# Editing a nanobody against a KilA-N DNA-binding domain-containing protein

The target is a KilA-N DNA-binding domain-containing protein from unclassified Candidatus Omnitrophota.

Target sequence: MLREDKVIEKIIMKDGKLAISAKDLAGLYKVDESTVVGVIEQKENDFPADFAIKDRDGYFLTESGVAIMLSFLNSDYIAQVNIMALRIFRRIRELFSEYDNGLSAKMIELERKIDGSKDMTSKH

Starting nanobody, numbered sequentially along the chain: QVQLQESGGGLVQAGGSLRLSCAASGSVSRIQAMTWYRQAPGKQREWVATMITPRIKDYASSVEGRFTLSRDNAKNTVYLQMNSLKPEDTAVYYCNLYQDKTHYWGQGTQVTVSS

A model of the two together, with the target as the first chain:
Amino acid sequence: MLREDKVIEKIIMKDGKLAISAKDLAGLYKVDESTVVGVIEQKENDFPADFAIKDRDGYFLTESGVAIMLSFLNSDYIAQVNIMALRIFRRIRELFSEYDNGLSAKMIELERKIDGSKDMTSKH
Amino acid sequence: QVQLQESGGGLVQAGGSLRLSCAASGSVSRIQAMTWYRQAPGKQREWVATMITPRIKDYASSVEGRFTLSRDNAKNTVYLQMNSLKPEDTAVYYCNLYQDKTHYWGQGTQVTVSS
């Protein structure tokens, strides 16, 4: 059974950060979405504003947001899900740092234009 | 040890569609970067698109909106759906897989778009 694949397919890039929607994270935790959203919105929790992103599609938790979720949702099962999710976040971050991938190709292409005549960034 | 095989290239009229496949075999990681490059005669190799997960993908501006990446994890295969093809899309298309600090390359598949 490929449980890692279930987590991997939920991780997205949101505003330049790796993230997971509150809906998808709740699904992995086997709780209602309102439980996760409640952690973010409850004033007494003082949930760091930069640990979640909100837009018209709802809330998205950054890696840091996922990391602190256990301080609010105390369950052995949720802890196991979090350990797997955070390992996967780390593996994806390491892939970015070790690979000059297509996600950075637009920046490399812009550098080529500034430099005028070099075409160095299309080589890998 | 990973081996890549591209397929799905061919001759198509402008406005047509092709679907390229990049099948990976061997010790394929669940997390890797799968990238398509293309090279037309007399030109430098050009980045086309990269997929890290089904939801983390990016495209060159010249193909955005026309080309779509997808993946079949069970087959370790990434697909490039190419729609609204133009003569300037004519090139040999190469897939690259990056995992464990190593780049693996396929042999390429020819795409020719006639006007």

Structures and outcomes alike are computational: every verdict comes from a prediction, not an assay.

## Thr35→Met

In the starting design, our first reference, Thr35 of the binder's CDR1 makes no steady contact with the target. Changing it to methionine is predicted to be neutral, so the edit is not kept. Met35 reaches target Tyr99, but binder Ile52 loses contact with target Leu95, and the two changes may cancel.

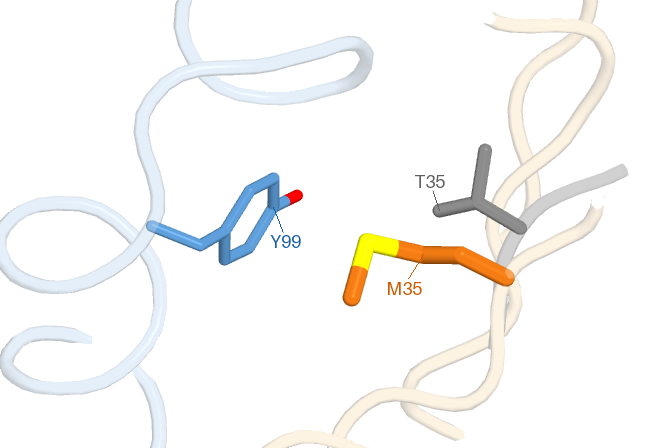
Thr35→Met beside target Tyr99, with the old side chain in gray, the new one in orange and the target in blue. Each close-up shows one of several predicted models, with close polar atoms joined by dashes; a bond that most other predictions lack is treated as absent in the text.

## Thr53→Asn

Binder Thr53, in CDR2, rests against Ile8 on a target helix. Asparagine here is predicted to weaken binding, and threonine stays. The variant cannot be placed on the target with confidence, but a longer, more polar side chain plausibly suits this hydrophobic neighbor less well.

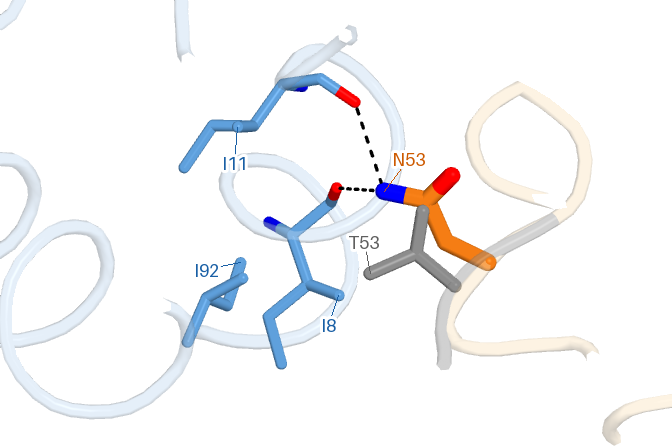
Thr53→Asn with target Ile8, Ile11 and Ile92.

## Ile31→Val

Ile31 in the binder's CDR1 touches target Ile8, Arg91 and Ile92. Trimming it to valine has a neutral predicted effect, leaving the reference unchanged. The binder shifts, and Val31 keeps those partners while adding target Leu95. A smaller aliphatic group apparently serves equally well.

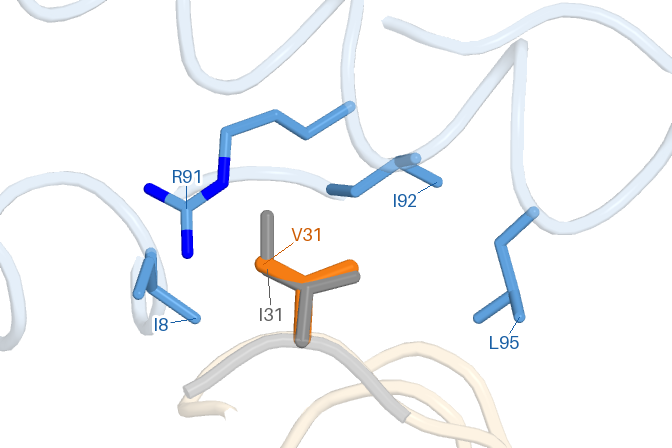
Ile31→Val near target Ile8, Arg91, Ile92 and Leu95, with the old binder laid onto the new pose.

## Ile56→Asp

Binder Ile56, in CDR2, lies against target Ile11 and Ile12. Aspartate is predicted to be deleterious and is dropped. No reliable pose emerges; the likely problem is the cost of stripping water from a carboxylate beside hydrocarbon side chains.

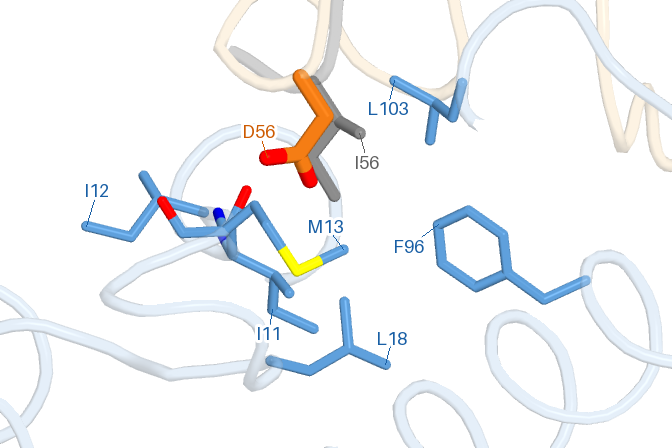
Ile56→Asp laid onto the earlier pose, near target Ile11, Ile12 and Phe96.

## Arg30→Val

Arg30 in the binder's CDR1 forms a salt bridge with target Glu4. With valine, predicted binding is about the same, and arginine remains. In a shifted pose, Val30 meets target Ile8 while binder Ile52 leaves target Leu95. The salt bridge seems dispensable, or the new packing offsets its loss.

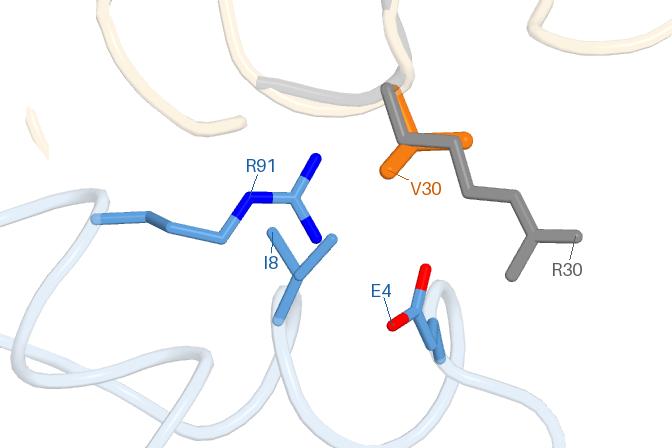
Arg30→Val near target Glu4, Ile8 and Arg91, with the old binder laid onto the new pose.

## Ile56→Met

Methionine now replaces binder Ile56 beside target Ile11 and Ile12. The edit is predicted to be neutral and is not carried forward. As the pose adjusts, Met56 retains these neighbors and also reaches target Leu18, Ile92 and Phe96. The wider reach brings no clear gain, perhaps because ordering a flexible chain has a cost.

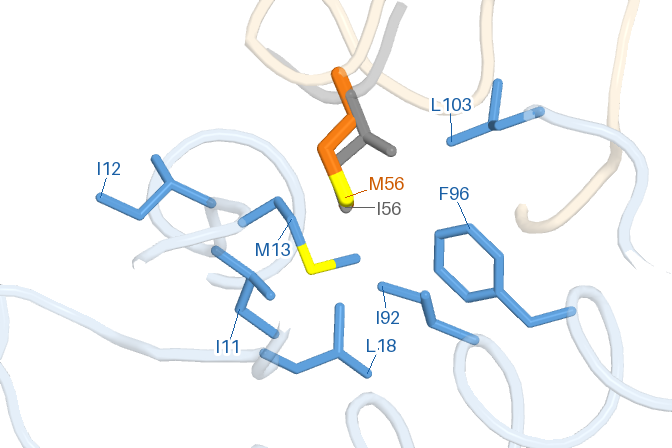
Ile56→Met among target Ile11, Ile12, Leu18, Ile92 and Phe96.

## Ile31→Ser

This variant puts serine in place of binder Ile31, the neighbor of target Ile8, Arg91 and Ile92. Binding is predicted to weaken, so the reference stands. The pose is uncertain, but since valine is tolerated, the loss of hydrophobic surface is a reasonable explanation.

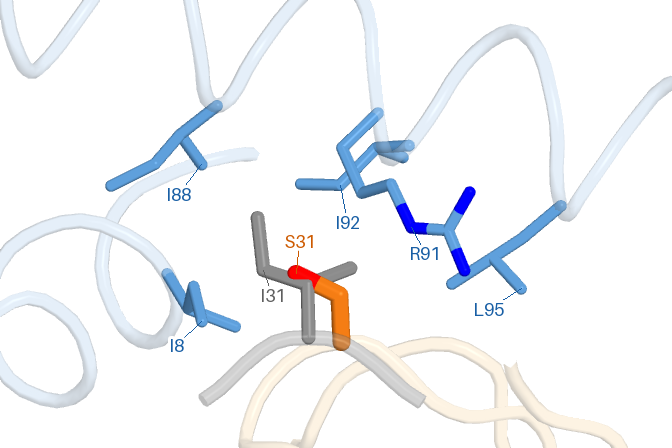
Ile31→Ser with target Ile8, Arg91, Ile92 and Leu95.

## Arg55→Trp

Binder Arg55, in CDR2, has varied target partners: it pairs with Asp24, hydrogen-bonds to the Glu9 backbone and lies on Ile12, though close to the like-charged Lys10. Tryptophan is predicted to be deleterious and is discarded. Its contacts cannot be assigned reliably, but a rigid, uncharged ring probably cannot replace arginine's polar interactions.

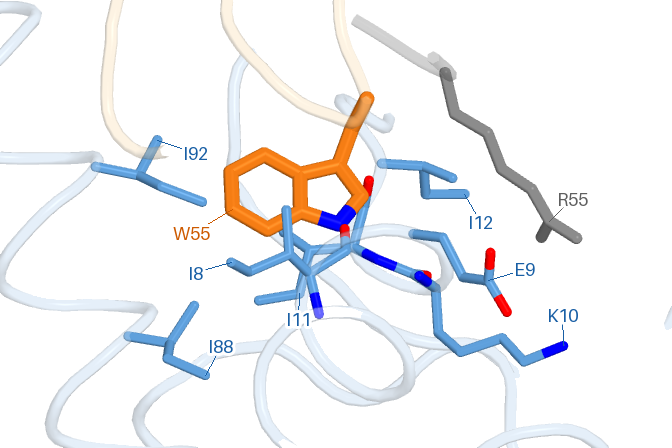
Arg55→Trp laid onto the earlier pose, near target Glu9, Lys10 and Ile12.

## Thr53→Tyr

Tyrosine replaces binder Thr53 where it meets target Ile8. The edit is predicted to be strongly deleterious, and threonine is retained. There is no dependable pose to inspect. Taken with asparagine, the result suggests that this site has little room for larger side chains.

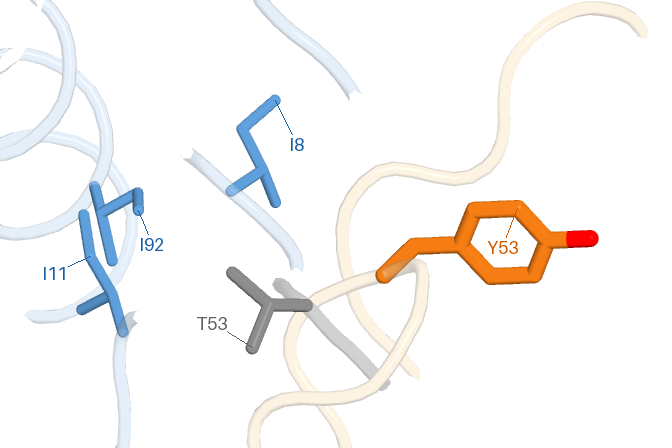
Thr53→Tyr with target Ile8, Ile11 and Ile92.

## Tyr98→Lys

Tyr98 in the binder's CDR3 contacts target Leu95, Glu98 and Tyr99, and hydrogen-bonds to the Glu98 backbone. Lysine is predicted to strengthen binding greatly, and this variant becomes the reference.

The binder repositions, with Lys98 hydrogen-bonding to the backbone of target Leu95, touching target Ile114 and forming a salt bridge with target Asp115. The binder's framework joins in: Tyr37 meets target Gly116, and Arg45 reaches target Gly116 and Met120. A slender chain with a positive tip probably suits the nearby carbonyl and carboxylate oxygens better than a ring does.

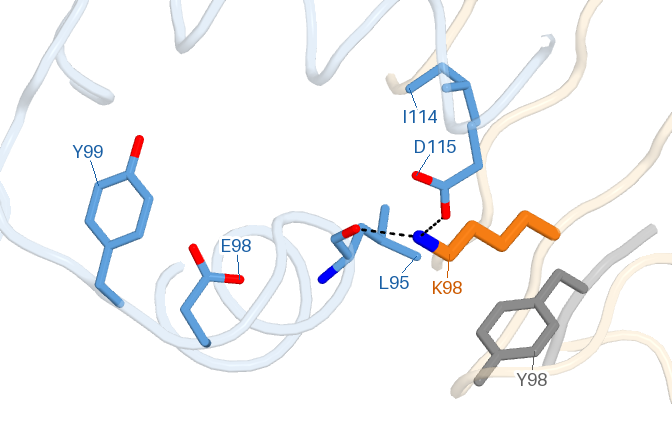
Tyr98→Lys with target Leu95, Glu98, Tyr99, Ile114 and Asp115.

## Lys98→Trp

Binder Lys98, which engages target Leu95, Ile114 and Asp115, is exchanged for tryptophan. Predicted binding weakens sharply, so lysine stays. The variant has no trustworthy pose, but both aromatic residues fare much worse than lysine, suggesting that charge and flexibility matter more here than bulk.

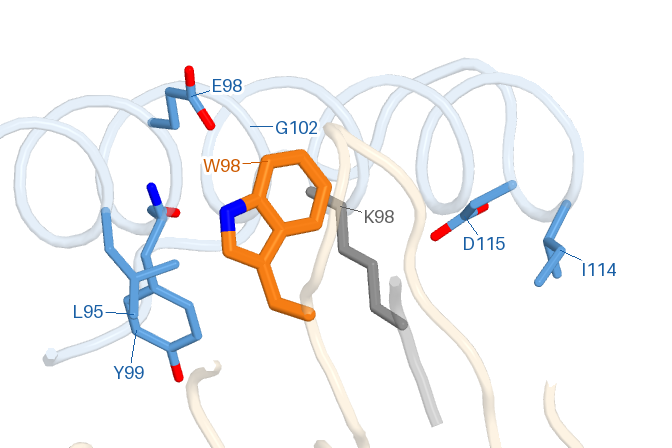
Lys98→Trp with target Leu95, Tyr99, Ile114 and Asp115.

## Arg55→Phe

In the current reference, binder Arg55 lies on target Ile12 and pairs with target Asp24. Phenylalanine is predicted to be strongly deleterious and is rejected. The ring only grazes target Glu9, Ile11 and Ile12. Like tryptophan, it seems a poor substitute for a long, flexible, charged chain.

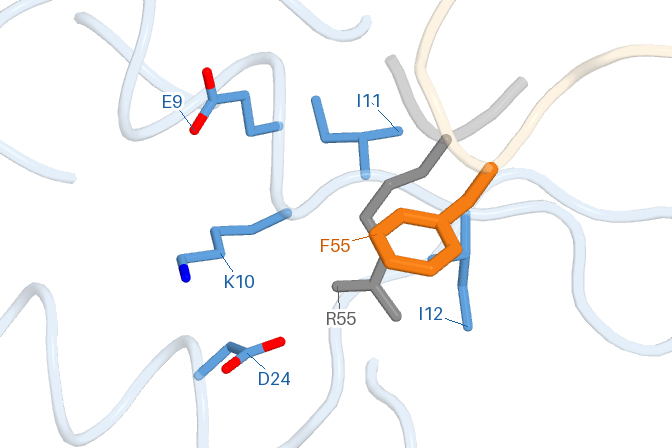
Arg55→Phe with target Glu9, Ile11, Ile12 and Asp24.

## Thr35→Lys

Binder Thr35 now makes only glancing contact with target Ile114. Lysine at this position is predicted to be beneficial, and it joins Lys98 in the reference.

Lys35 hydrogen-bonds to the backbone of target Leu95 and forms a salt bridge with target Asp100. The pose moves, bringing binder Ala33, Trp47 and Thr50 against target Leu95, Asp100 and Phe96, respectively, while binder Ile31 and Tyr37 give up some packing. Methionine was neutral here, albeit in the starting design, so the charged tip probably matters beyond length alone.

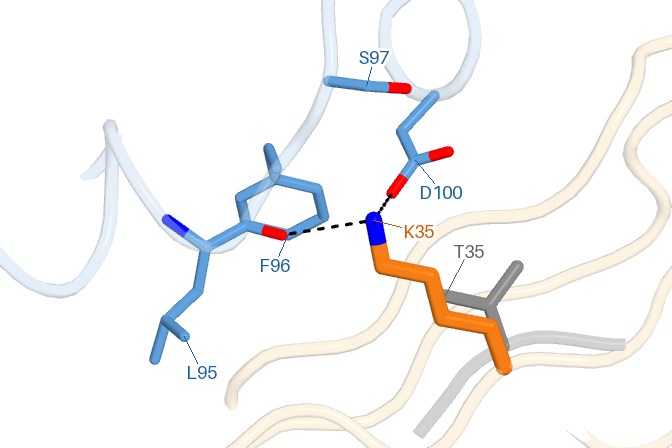
Thr35→Lys near target Leu95, Phe96, Ser97 and Asp100, with the old binder laid onto the new pose.

## Thr53→Gly

Glycine removes the side chain that binder Thr53 sets against target Ile8. This is predicted to weaken binding and is not kept. Gly53 scarcely reaches Ile8, and in the altered pose binder Thr50 and Arg55 lose hydrogen bonds to target Asp100 and Met13, although Arg55 regains its salt bridge with target Asp24. Smallness alone seems insufficient: threonine probably supplies both packing and backbone restraint.

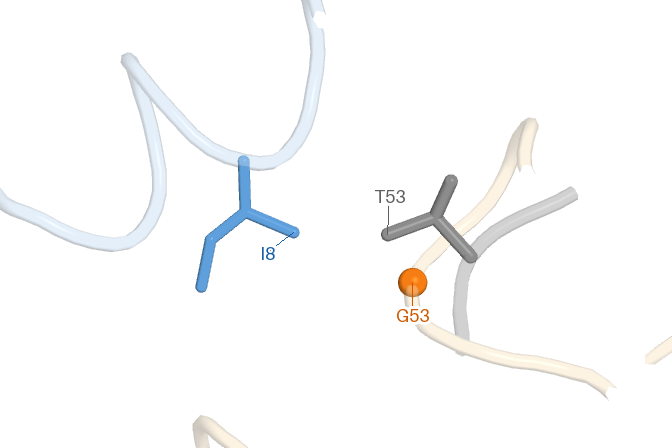
Thr53→Gly beside target Ile8, with the old binder laid onto the new pose.

## Ile31→Leu

Binder Ile31 currently touches target Ile8 and Arg91. Its isomer leucine is predicted to be neutral, so isoleucine remains. With a shift in pose, Leu31 adds target Ile92 and Leu95, and binder Asp58 meets target Phe96. Hydrophobic character appears to count for more than exact shape here.

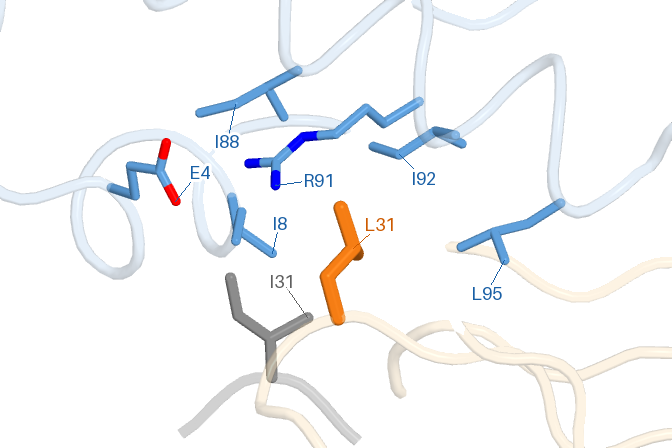
Ile31→Leu with target Ile8, Arg91, Ile92 and Leu95.

## Thr53→Tyr, revisited

Binder Thr53 still rests on target Ile8, and tyrosine now replaces it with Lys35 and Lys98 present. The predicted effect is again strongly deleterious, and the reference holds. Tyr53 merely brushes target Ile8 and Glu9. Despite some new contacts elsewhere, binder Lys35, Trp47 and Thr50 lose interactions with target Asp100, suggesting that the ring displaces the binder instead of fitting in.

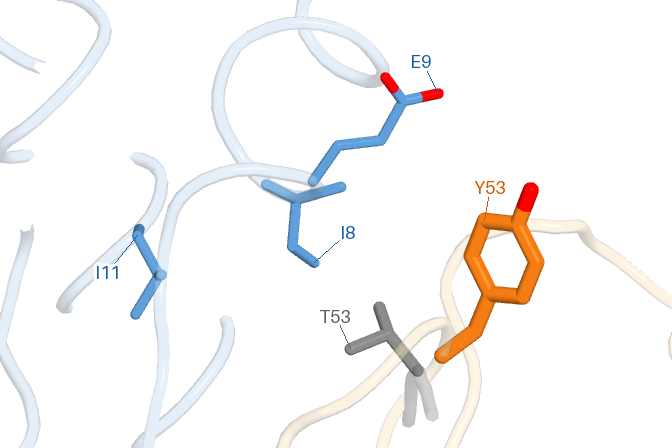
Thr53→Tyr with target Ile8, Glu9 and Ile11.

## Ile56→Leu

Binder Ile56 now sits among target Ile11, Ile12, Ile92 and Phe96. Leucine is predicted to strengthen binding and enters the reference.

Leu56 keeps these partners except Phe96, and the binder resettles. Its Ile31 moves from target Ile8 to Glu4 and Asp5, while its Lys35 loses the salt bridge to target Asp100 and gains a hydrogen bond to the backbone of target Ser97. The local contacts do not explain the gain; leucine's branching may permit a better overall fit.

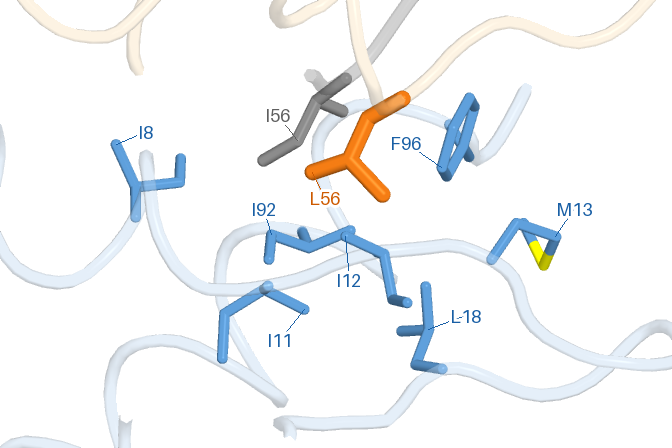
Ile56→Leu among target Ile11, Ile12, Ile92 and Phe96.

## Ala33→Ser

Ala33 in the binder's CDR1 lies against target Leu95. Serine is predicted to be deleterious, so alanine stays. Ser33 still touches Leu95, but binder Lys35 loses a salt bridge, and Tyr37 a hydrogen bond, to target Glu98. A hydroxyl may sit poorly against leucine and disturb the neighboring polar contacts.

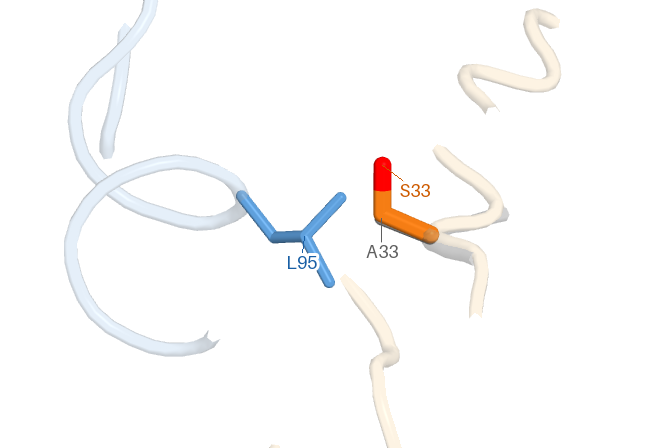
Ala33→Ser beside target Leu95, with the old binder laid onto the new pose.

## What this target wants from a binder

The best design carries Thr35→Lys/Ile56→Leu/Tyr98→Lys. It has a confidently modelled interface and is predicted to bind much more strongly than the starting nanobody.

Final sequence: QVQLQESGGGLVQAGGSLRLSCAASGSVSRIQAMKWYRQAPGKQREWVATMITPRLKDYASSVEGRFTLSRDNAKNTVYLQMNSLKPEDTAVYYCNLKQDKTHYWGQGTQVTVSS

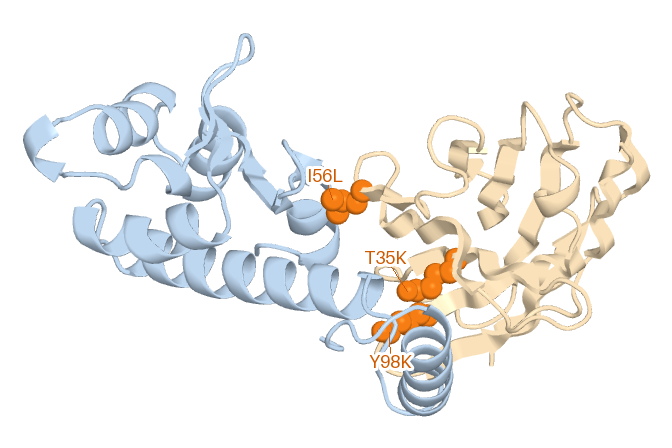
The final complex, with the target pale blue, the binder pale orange and the side chains that differ from the start as orange spheres.

The predictions favor lysines at binder positions 35 and 98, where a target helix ends and offers backbone oxygens from Glu94 to Ser97. In the final pose, Lys35 pairs with target Glu98 and Lys98 with target Asp100. These partners change between poses, so the preference for lysine is better supported than any particular salt bridge.

Along the target's hydrophobic surface, they favor leucine at binder position 56 against Ile11, Ile12 and Ile92, compact threonine at 53 against Ile8, and alanine at 33 against Leu95. Binder Ile52 also covers this surface but is untested. Arginine is preferred to aromatics at 55, although its final contact is packing against target Ile12 rather than a salt bridge. Position 31 accepts isoleucine, valine or leucine, and position 30 tolerates valine.

In the binder, the predictions disfavor aromatic rings at 53, 55 and 98, asparagine or glycine at 53, serine at 31 or 33, and aspartate at 56.